Designing a minibinder against the V-type domain of mouse CD22

How can a small protein cover a surface that is aromatic in one place and charged in the next? This site on the Ig-like V-type domain of the mouse B-cell receptor CD22 presents a phenylalanine and a tryptophan, an arginine and a lysine, and a strand whose backbone is open to hydrogen bonding. A binder has to displace water from the rings while leaving the polar groups with suitable partners.

Target sequence: SANDWTVDHPQTLFAWEGACIRIPCKYKTPLPKARLDNILLFQNYEFDKATKKFTGTVLYNATKTEKDPESELYLSKQGRVTFLGNRIDNCTLKIHPIRANDSGNLGLRMTAGTERWMEPIHLNVSE

Starting binder: EELILEEEDGDYIFKLVRDKNDSLVFYYSPKKNGKFFGGNEVPKEDYSDPKKVFEKMKKKFLEILEK

Predicted structure:
Amino acid sequence: SANDWTVDHPQTLFAWEGACIRIPCKYKTPLPKARLDNILLFQNYEFDKATKKFTGTVLYNATKTEKDPESELYLSKQGRVTFLGNRIDNCTLKIHPIRANDSGNLGLRMTAGTERWMEPIHLNVSE
Amino acid sequence: EELILEEEDGDYIFKLVRDKNDSLVFYYSPKKNGKFFGGNEVPKEDYSDPKKVFEKMKKKFLEILEK
Repeated sequence: SANDWTVDHPQTLFAWEGACIRIPCKYKTPLPKARLDNILLFQNYEFDKATKKFTGTVLYNATKTEKDPESELYLSKQGRVTFLGNRIDNCTLKIHPIRANDSGNLGLRMTAGTERWMEPIHLNVSE
Repeated sequence: EELILEEEDGDYIFKLVRDKNDSLVFYYSPKKNGKFFGGNEVPKEDYSDPKKVFEKMKKKFLEILEK
């Protein structure tokens, strides 16, 4: 589309082992009225050209259900990750505890209708 | 969200914020071209003295960046 995804977050986040981090994150979908349908947070992701899918360790996976269309997802916790954003423009994440192997590029996979985006988020973990 | 403390030090801006869930979060951002602050939640045991924890975390963050 003429409008692309915009995902704004700090270029690099810094943490230490055991920390609880907040990753401020705002986004805009290519279609202004579209709402986010699904969020995945990957660790150590790769794109598989044969299947045309991303793979990796999934730290968080949430799909907005029709049953609660007005609910905010920011308190929806799965393991170490809490999504604090919403289906419109906020992709803020919380991770606790931070582990050394979280260092590198985490992958934020976002789906809104037919539009999909993969955003790298760089994390530098000191031991 | 409520801003508790804010300070520039070196090339960074640091903030201590209380969010809507009463959690204290320490944020940092470059002075130049910084659009978003990265954050670290304050451990609950440090809530009694926000100024002390702010200075402690600022020092720790600057040490990480100066390596």

The structures and binding changes described here are predictions of a computational model, not experimental observations.

In the starting design, the binder's fourth strand pairs with the target, G39 and E41 making backbone hydrogen bonds to target R22 and C20. Binder D19, V25 and E41 gather around target R22, the binder's helix covers target F14 and W16, and binder F36 rests on target D8, H9, P10 and K26. All substitutions are in the binder. Each mutant is compared with the parent, the best design so far, and is carried forward only if it improves on it.

1. With E41→W, predicted affinity falls. The glutamate forms salt bridges with target R22 and K94 while its backbone pairs with target C20. Tryptophan brings a bulky, neutral ring to this positive patch, and the mutant cannot be placed reliably on the target. Lost charge and added bulk are both plausible causes.

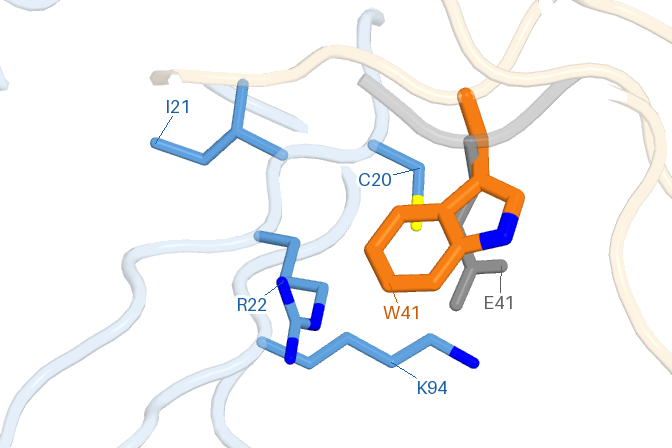
E41→W beside target C20, I21, R22 and K94, with the old side chain in gray, the new one in orange and target residues in blue. The close-ups each come from a single predicted structure, whose polar contacts are dashed; some don't hold up in repeat predictions, and the text doesn't count them.

2. N40→E/I64→L raises predicted affinity, and this mutant becomes the parent. On the fourth strand, N40 touches target W16 and hydrogen-bonds to the backbone of target F14; E40 lies against target A19 instead. In the helix, L64 covers the same two target rings as the isoleucine, while binder M57 loses its contact with target W16. The pair is favored despite a lost hydrogen bond, but neither substitution can be credited alone.

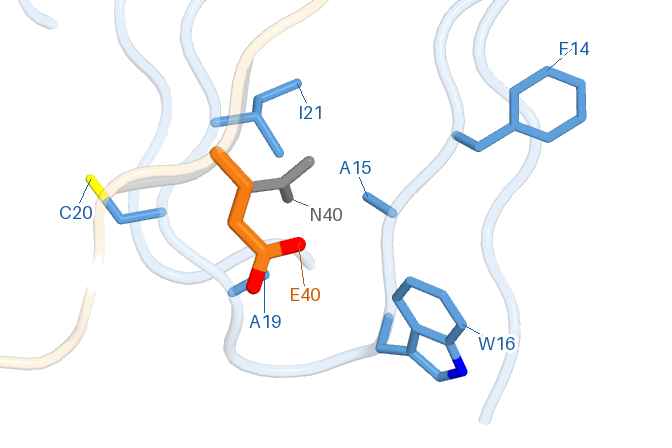
N40→E among target F14, A15, W16, A19, C20 and I21.

3. For F37→L/G39→A, predicted affinity falls sharply. Loop residue F37 only grazes target P10 and P24, and leucine still grazes the first. A39 keeps the backbone hydrogen bond to target R22. Such small contact changes do not explain the loss.

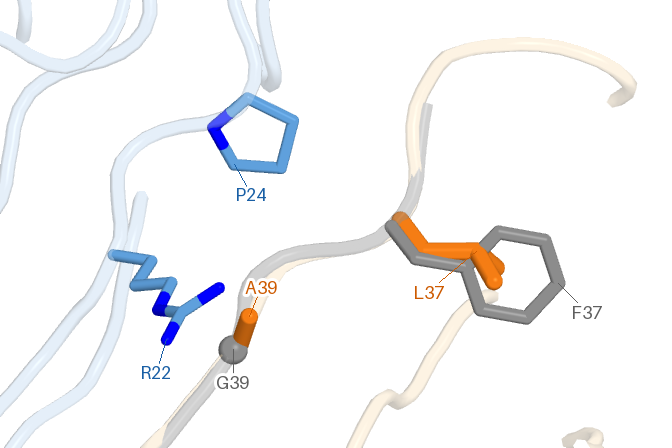
F37→L/G39→A with target R22 and P24.

4. F37→L/K60→R brings a large fall in predicted affinity. In the helix, arginine lies against target W16 as lysine does, and L37 keeps the faint contacts with target P10 and P24. Again the contacts offer little, although F37→L is common to this mutant and the previous one.

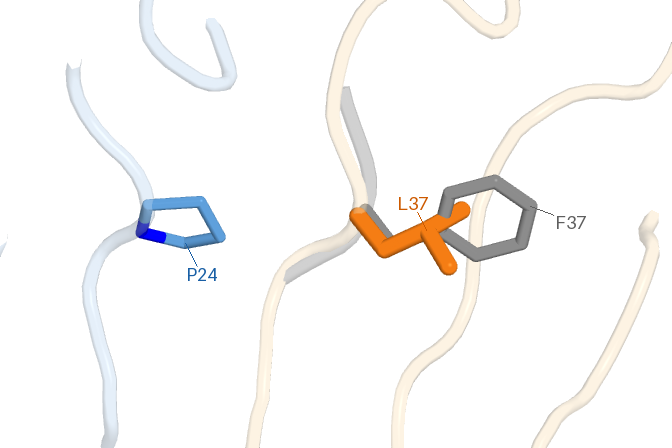
F37→L near target P24.

5. With V25→D/E40→L, predicted affinity falls steeply. L40 reaches target A15, W16 and I21, and the helix gains contacts with target W16 and S126. On the third strand, however, D25 gives up the valine's contact with target R22, and binder D19 and E41 both lose their salt bridges to that arginine. One reading is that another carboxylate disrupts an already acidic cluster, at a cost the new packing cannot repay.

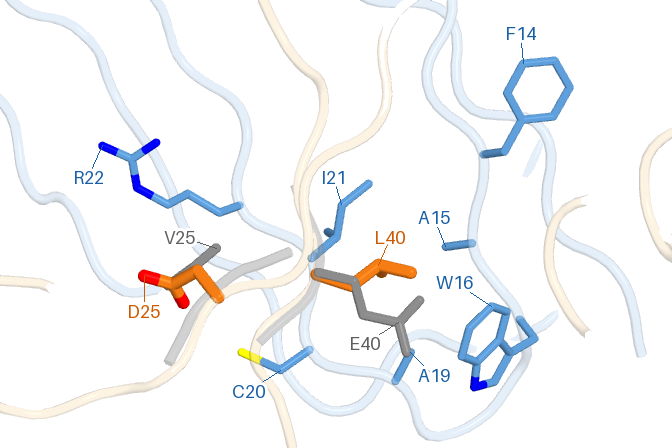
V25→D/E40→L with target residues including A15, W16, I21 and R22.

6. Y28→A/F36→I lowers predicted affinity greatly. In the parent, Y28 on the third strand touches target F14 and hydrogen-bonds to its backbone, while F36 covers target D8, H9, P10 and K26. Alanine has neither the tyrosine's ring nor its hydroxyl, which may matter, but the mutant has no dependable bound structure and the two effects cannot be separated.

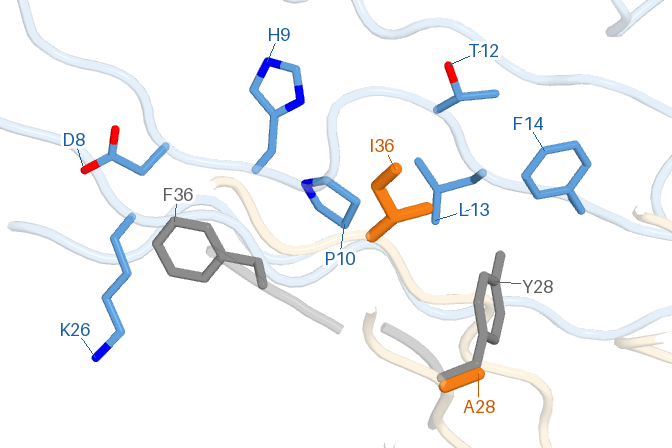
Y28→A/F36→I laid onto the parent's pose, near target D8, H9, P10, F14 and K26.

7. F37→L alone makes predicted affinity fall sharply. This substitution could therefore account for the losses in mutants 3 and 4. Only a faint contact with target P24 disappears, too little to explain the result. The ring may help shape the binder's own loop, though that is an inference.

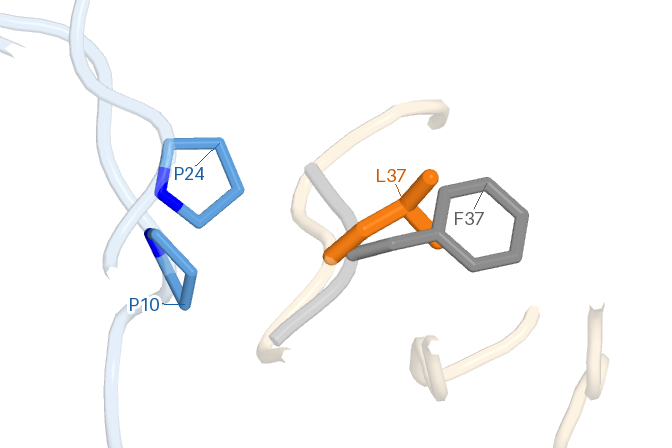
F37→L with target P10 and P24.

8. For V25→A/E40→Q, the fall in predicted affinity is large. Alanine shortens the side chain that meets target R22, and glutamine removes the charge from the one beside target A19. The model finds no convincing placement for this mutant, so its contacts cannot tell us which change matters.

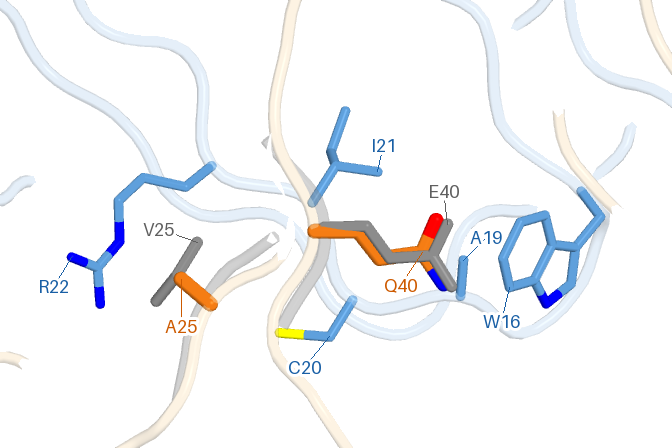
V25→A/E40→Q near target W16, A19, C20, I21 and R22.

9. Y28→F/E40→D sends predicted affinity steeply down, again without a reliable complex. Phenylalanine lacks the hydroxyl that bonds to the backbone of target F14, and aspartate shortens the reach toward target A19 by one methylene. Substitutions that look conservative can still remove a specific bond or alter a fit, and either could be responsible here.

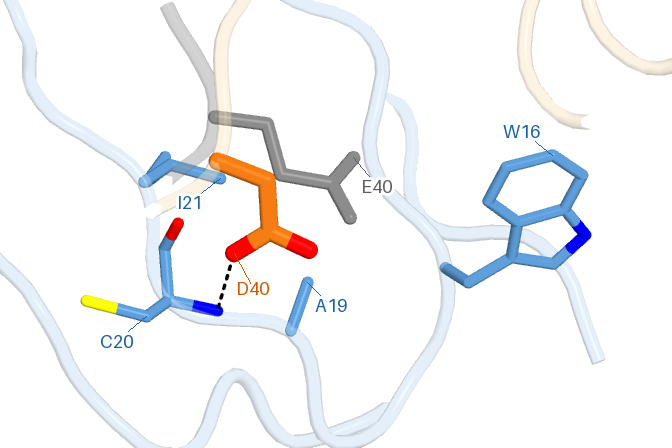
E40→D beside target W16, A19, C20 and I21.

10. With K67→Q, predicted affinity falls. The binder's terminal lysine hydrogen-bonds to target S126 in the starting design, but it has no persistent target contact in this parent, and neither does glutamine. A positive charge is removed, yet the contacts leave the result unexplained.

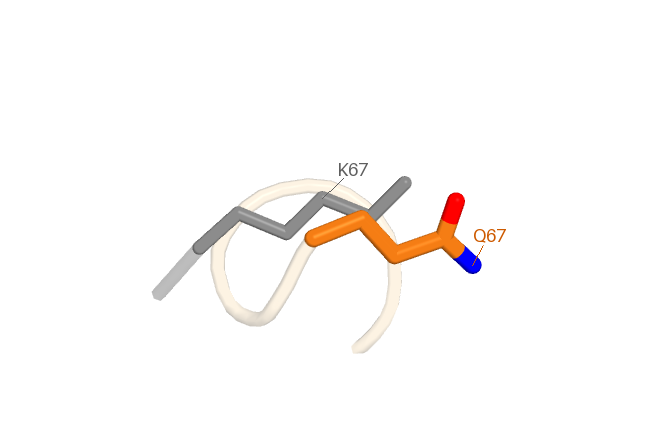
K67→Q with the parent laid onto the mutant's pose and no target residue close enough to draw.

11. D19→E/F37→M causes a large fall in predicted affinity. On the second strand, glutamate keeps the charge that pairs with target R22 but extends it farther, while methionine replaces the loop's aromatic ring with a flexible chain. The bound arrangement becomes uncertain. Loss of the ring would be consistent with mutant 7, though altered salt-bridge geometry may also contribute.

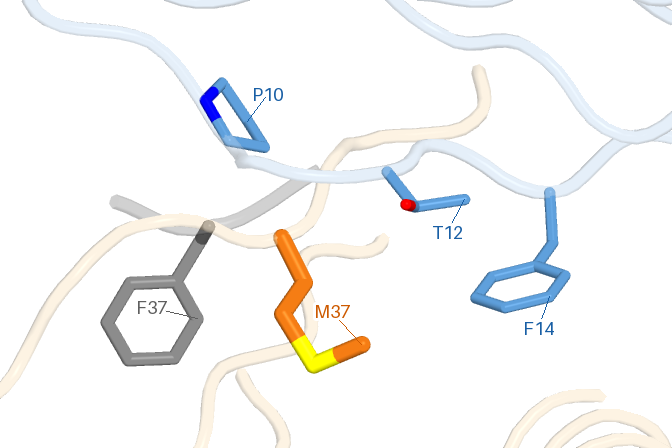
F37→M laid onto the parent's pose, with target P10, T12 and F14.

12. For P30→D/G39→A, predicted affinity falls sharply. Neither residue at binder position 30 holds a lasting target contact. A39 keeps its backbone bond to target R22 and adds packing there, but the binder shifts: its F36 leaves target D8, H9 and P10 for target F14, and its F37 settles on target P10 and L13. The added methyl may displace the paired strand, or losing proline may alter the binder's shape.

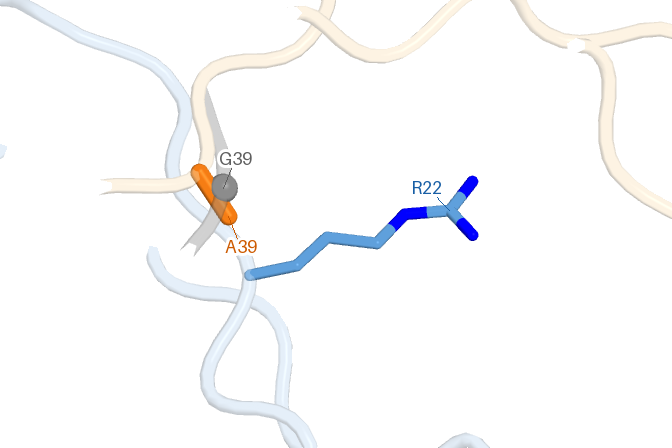
G39→A beside target R22.

13. With K60→R, predicted affinity rises, giving a new parent. R60 still lies against target W16 and now hydrogen-bonds to it through its own backbone. Binder L64 gains target A15, while binder Y28 stops packing against target F14 but keeps its hydrogen bond. Arginine's flat, charged end generally suits a tryptophan ring and may help seat the helix. In mutant 4, any such benefit appears to be masked by F37→L.

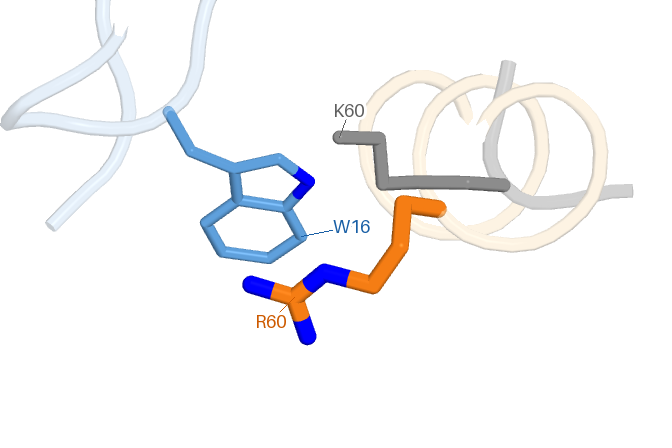
K60→R beside target W16.

14. K67→Q, made in the new parent, lowers predicted affinity. Here the lysine rests on target W16, a contact that glutamine does not keep. Binder R60 loses its hydrogen bond, binder L64 leaves target A15, and binder Y28 again packs against target F14. This reverses the contact changes of mutant 13, although mutant 10 suggests that the lysine helps even without touching the target.

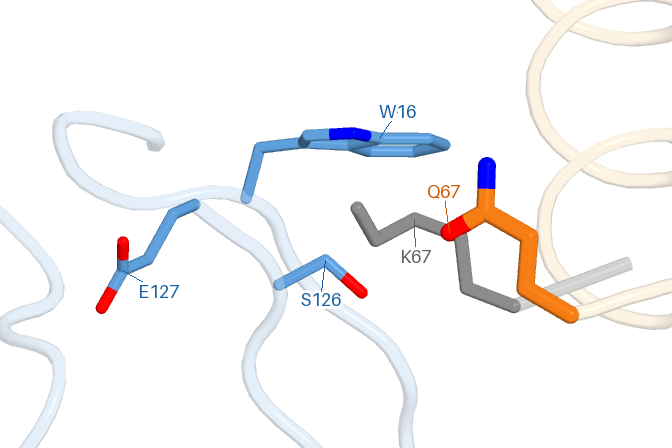
K67→Q with target W16, S126 and E127.

15. D19→L makes predicted affinity fall steeply, and no trustworthy complex emerges. Leucine is branched like aspartate but cannot form its salt bridge with target R22. As a single substitution, it gives good reason to infer that this charge pairing matters.

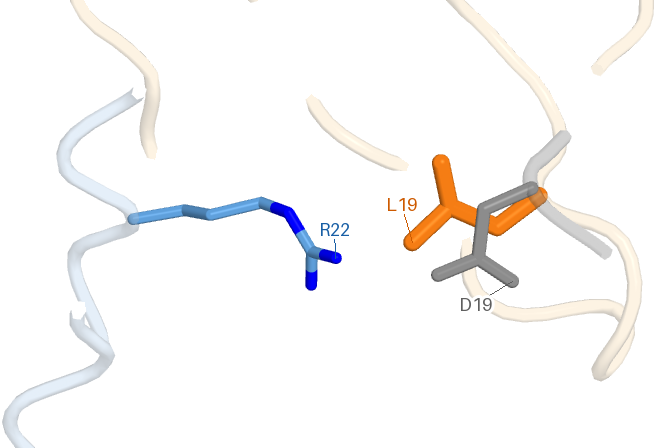
D19→L beside target R22.

16. With S23→I/F36→I, predicted affinity rises, and both substitutions pass into the parent. I23 on the third strand only brushes target R22, as serine does, and I36 covers target D8, H9 and P10, as phenylalanine does. The contacts do not explain the gain; isoleucine's preference for strands might help at position 23, but neither change is isolated. Since I36 is tolerated here, Y28→A becomes the likelier cause of the loss in mutant 6.

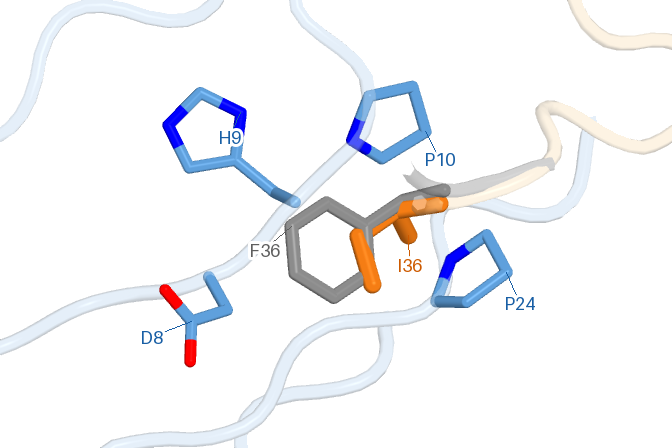
F36→I with target D8, H9, P10 and P24.

17. V25→Q/E40→M produces a large fall in predicted affinity. M40 spreads over target A15, W16 and A19, and binder Y28, I36 and M57 gain packing too. But Q25 loses hold of target R22, while binder E41 loses its salt bridge to that arginine and its packing on both target R22 and K94. As in mutant 5, added nonpolar contact does not seem to compensate for disturbing the charged cluster.

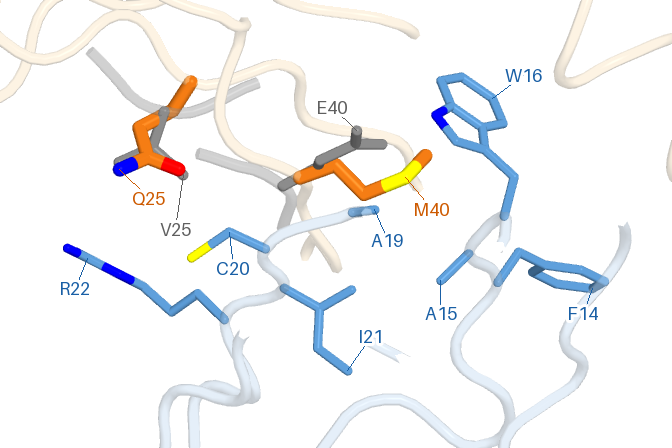
V25→Q/E40→M with target residues including A15, W16, A19 and R22.

18. When F37→L is made in the current parent, predicted affinity falls, though less severely than in mutant 7. The light contacts move from target P10 and P24 to target P10 and L13, and binder F61 in the helix loses its packing on target F14. That change elsewhere fits an indirect, structural role for binder F37.

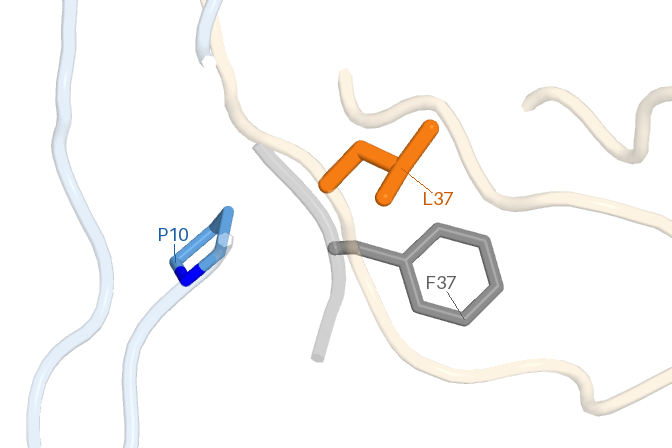
F37→L near target P10.

The best design overall is mutant 16, which carries S23→I/F36→I/N40→E/K60→R/I64→L. Its predicted affinity is far above that of the starting binder, and its interface is modelled with confidence.

Final binder: EELILEEEDGDYIFKLVRDKNDILVFYYSPKKNGKIFGGEEVPKEDYSDPKKVFEKMKKRFLELLEK

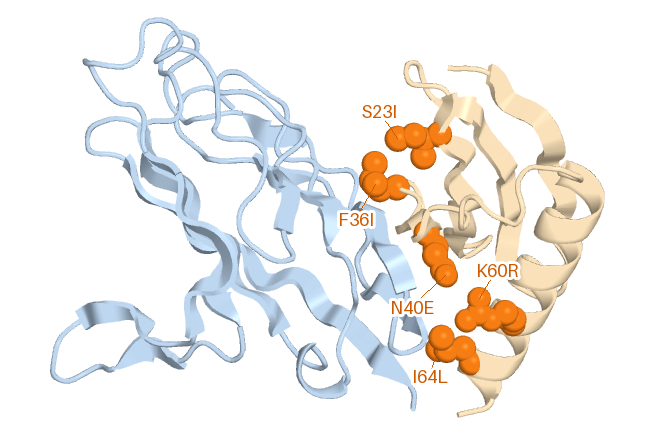
The whole final complex, with the target in pale blue, the binder in pale orange and side chains that differ from the start as orange spheres.

What does this target want from a binder? At target R22 and K94, the predictions favor a particular arrangement of acids: binder D19 pairs with the arginine, and binder E41 with both. Replacing either acid with a nonpolar residue is disfavored. Valine at binder position 25 appears to support this cluster, and glutamate is the favored choice at 40, although neither position is ever changed alone. Binder G39 and E41 supply the backbone pairing, and both double mutants with alanine at 39 fare poorly.

Over target F14 and W16, the predictions favor a nonpolar helix face of binder F61, L64 and L65, with arginine at 60 and a tyrosine at 28 whose hydroxyl reaches the target backbone. Isoleucine at binder position 36 is enough to cover target D8, H9 and P10, at least alongside isoleucine at 23. The predictions argue against trading the salt bridges for more nonpolar contact, and against assuming that binder F37 and K67 are free to change because they touch the target so little.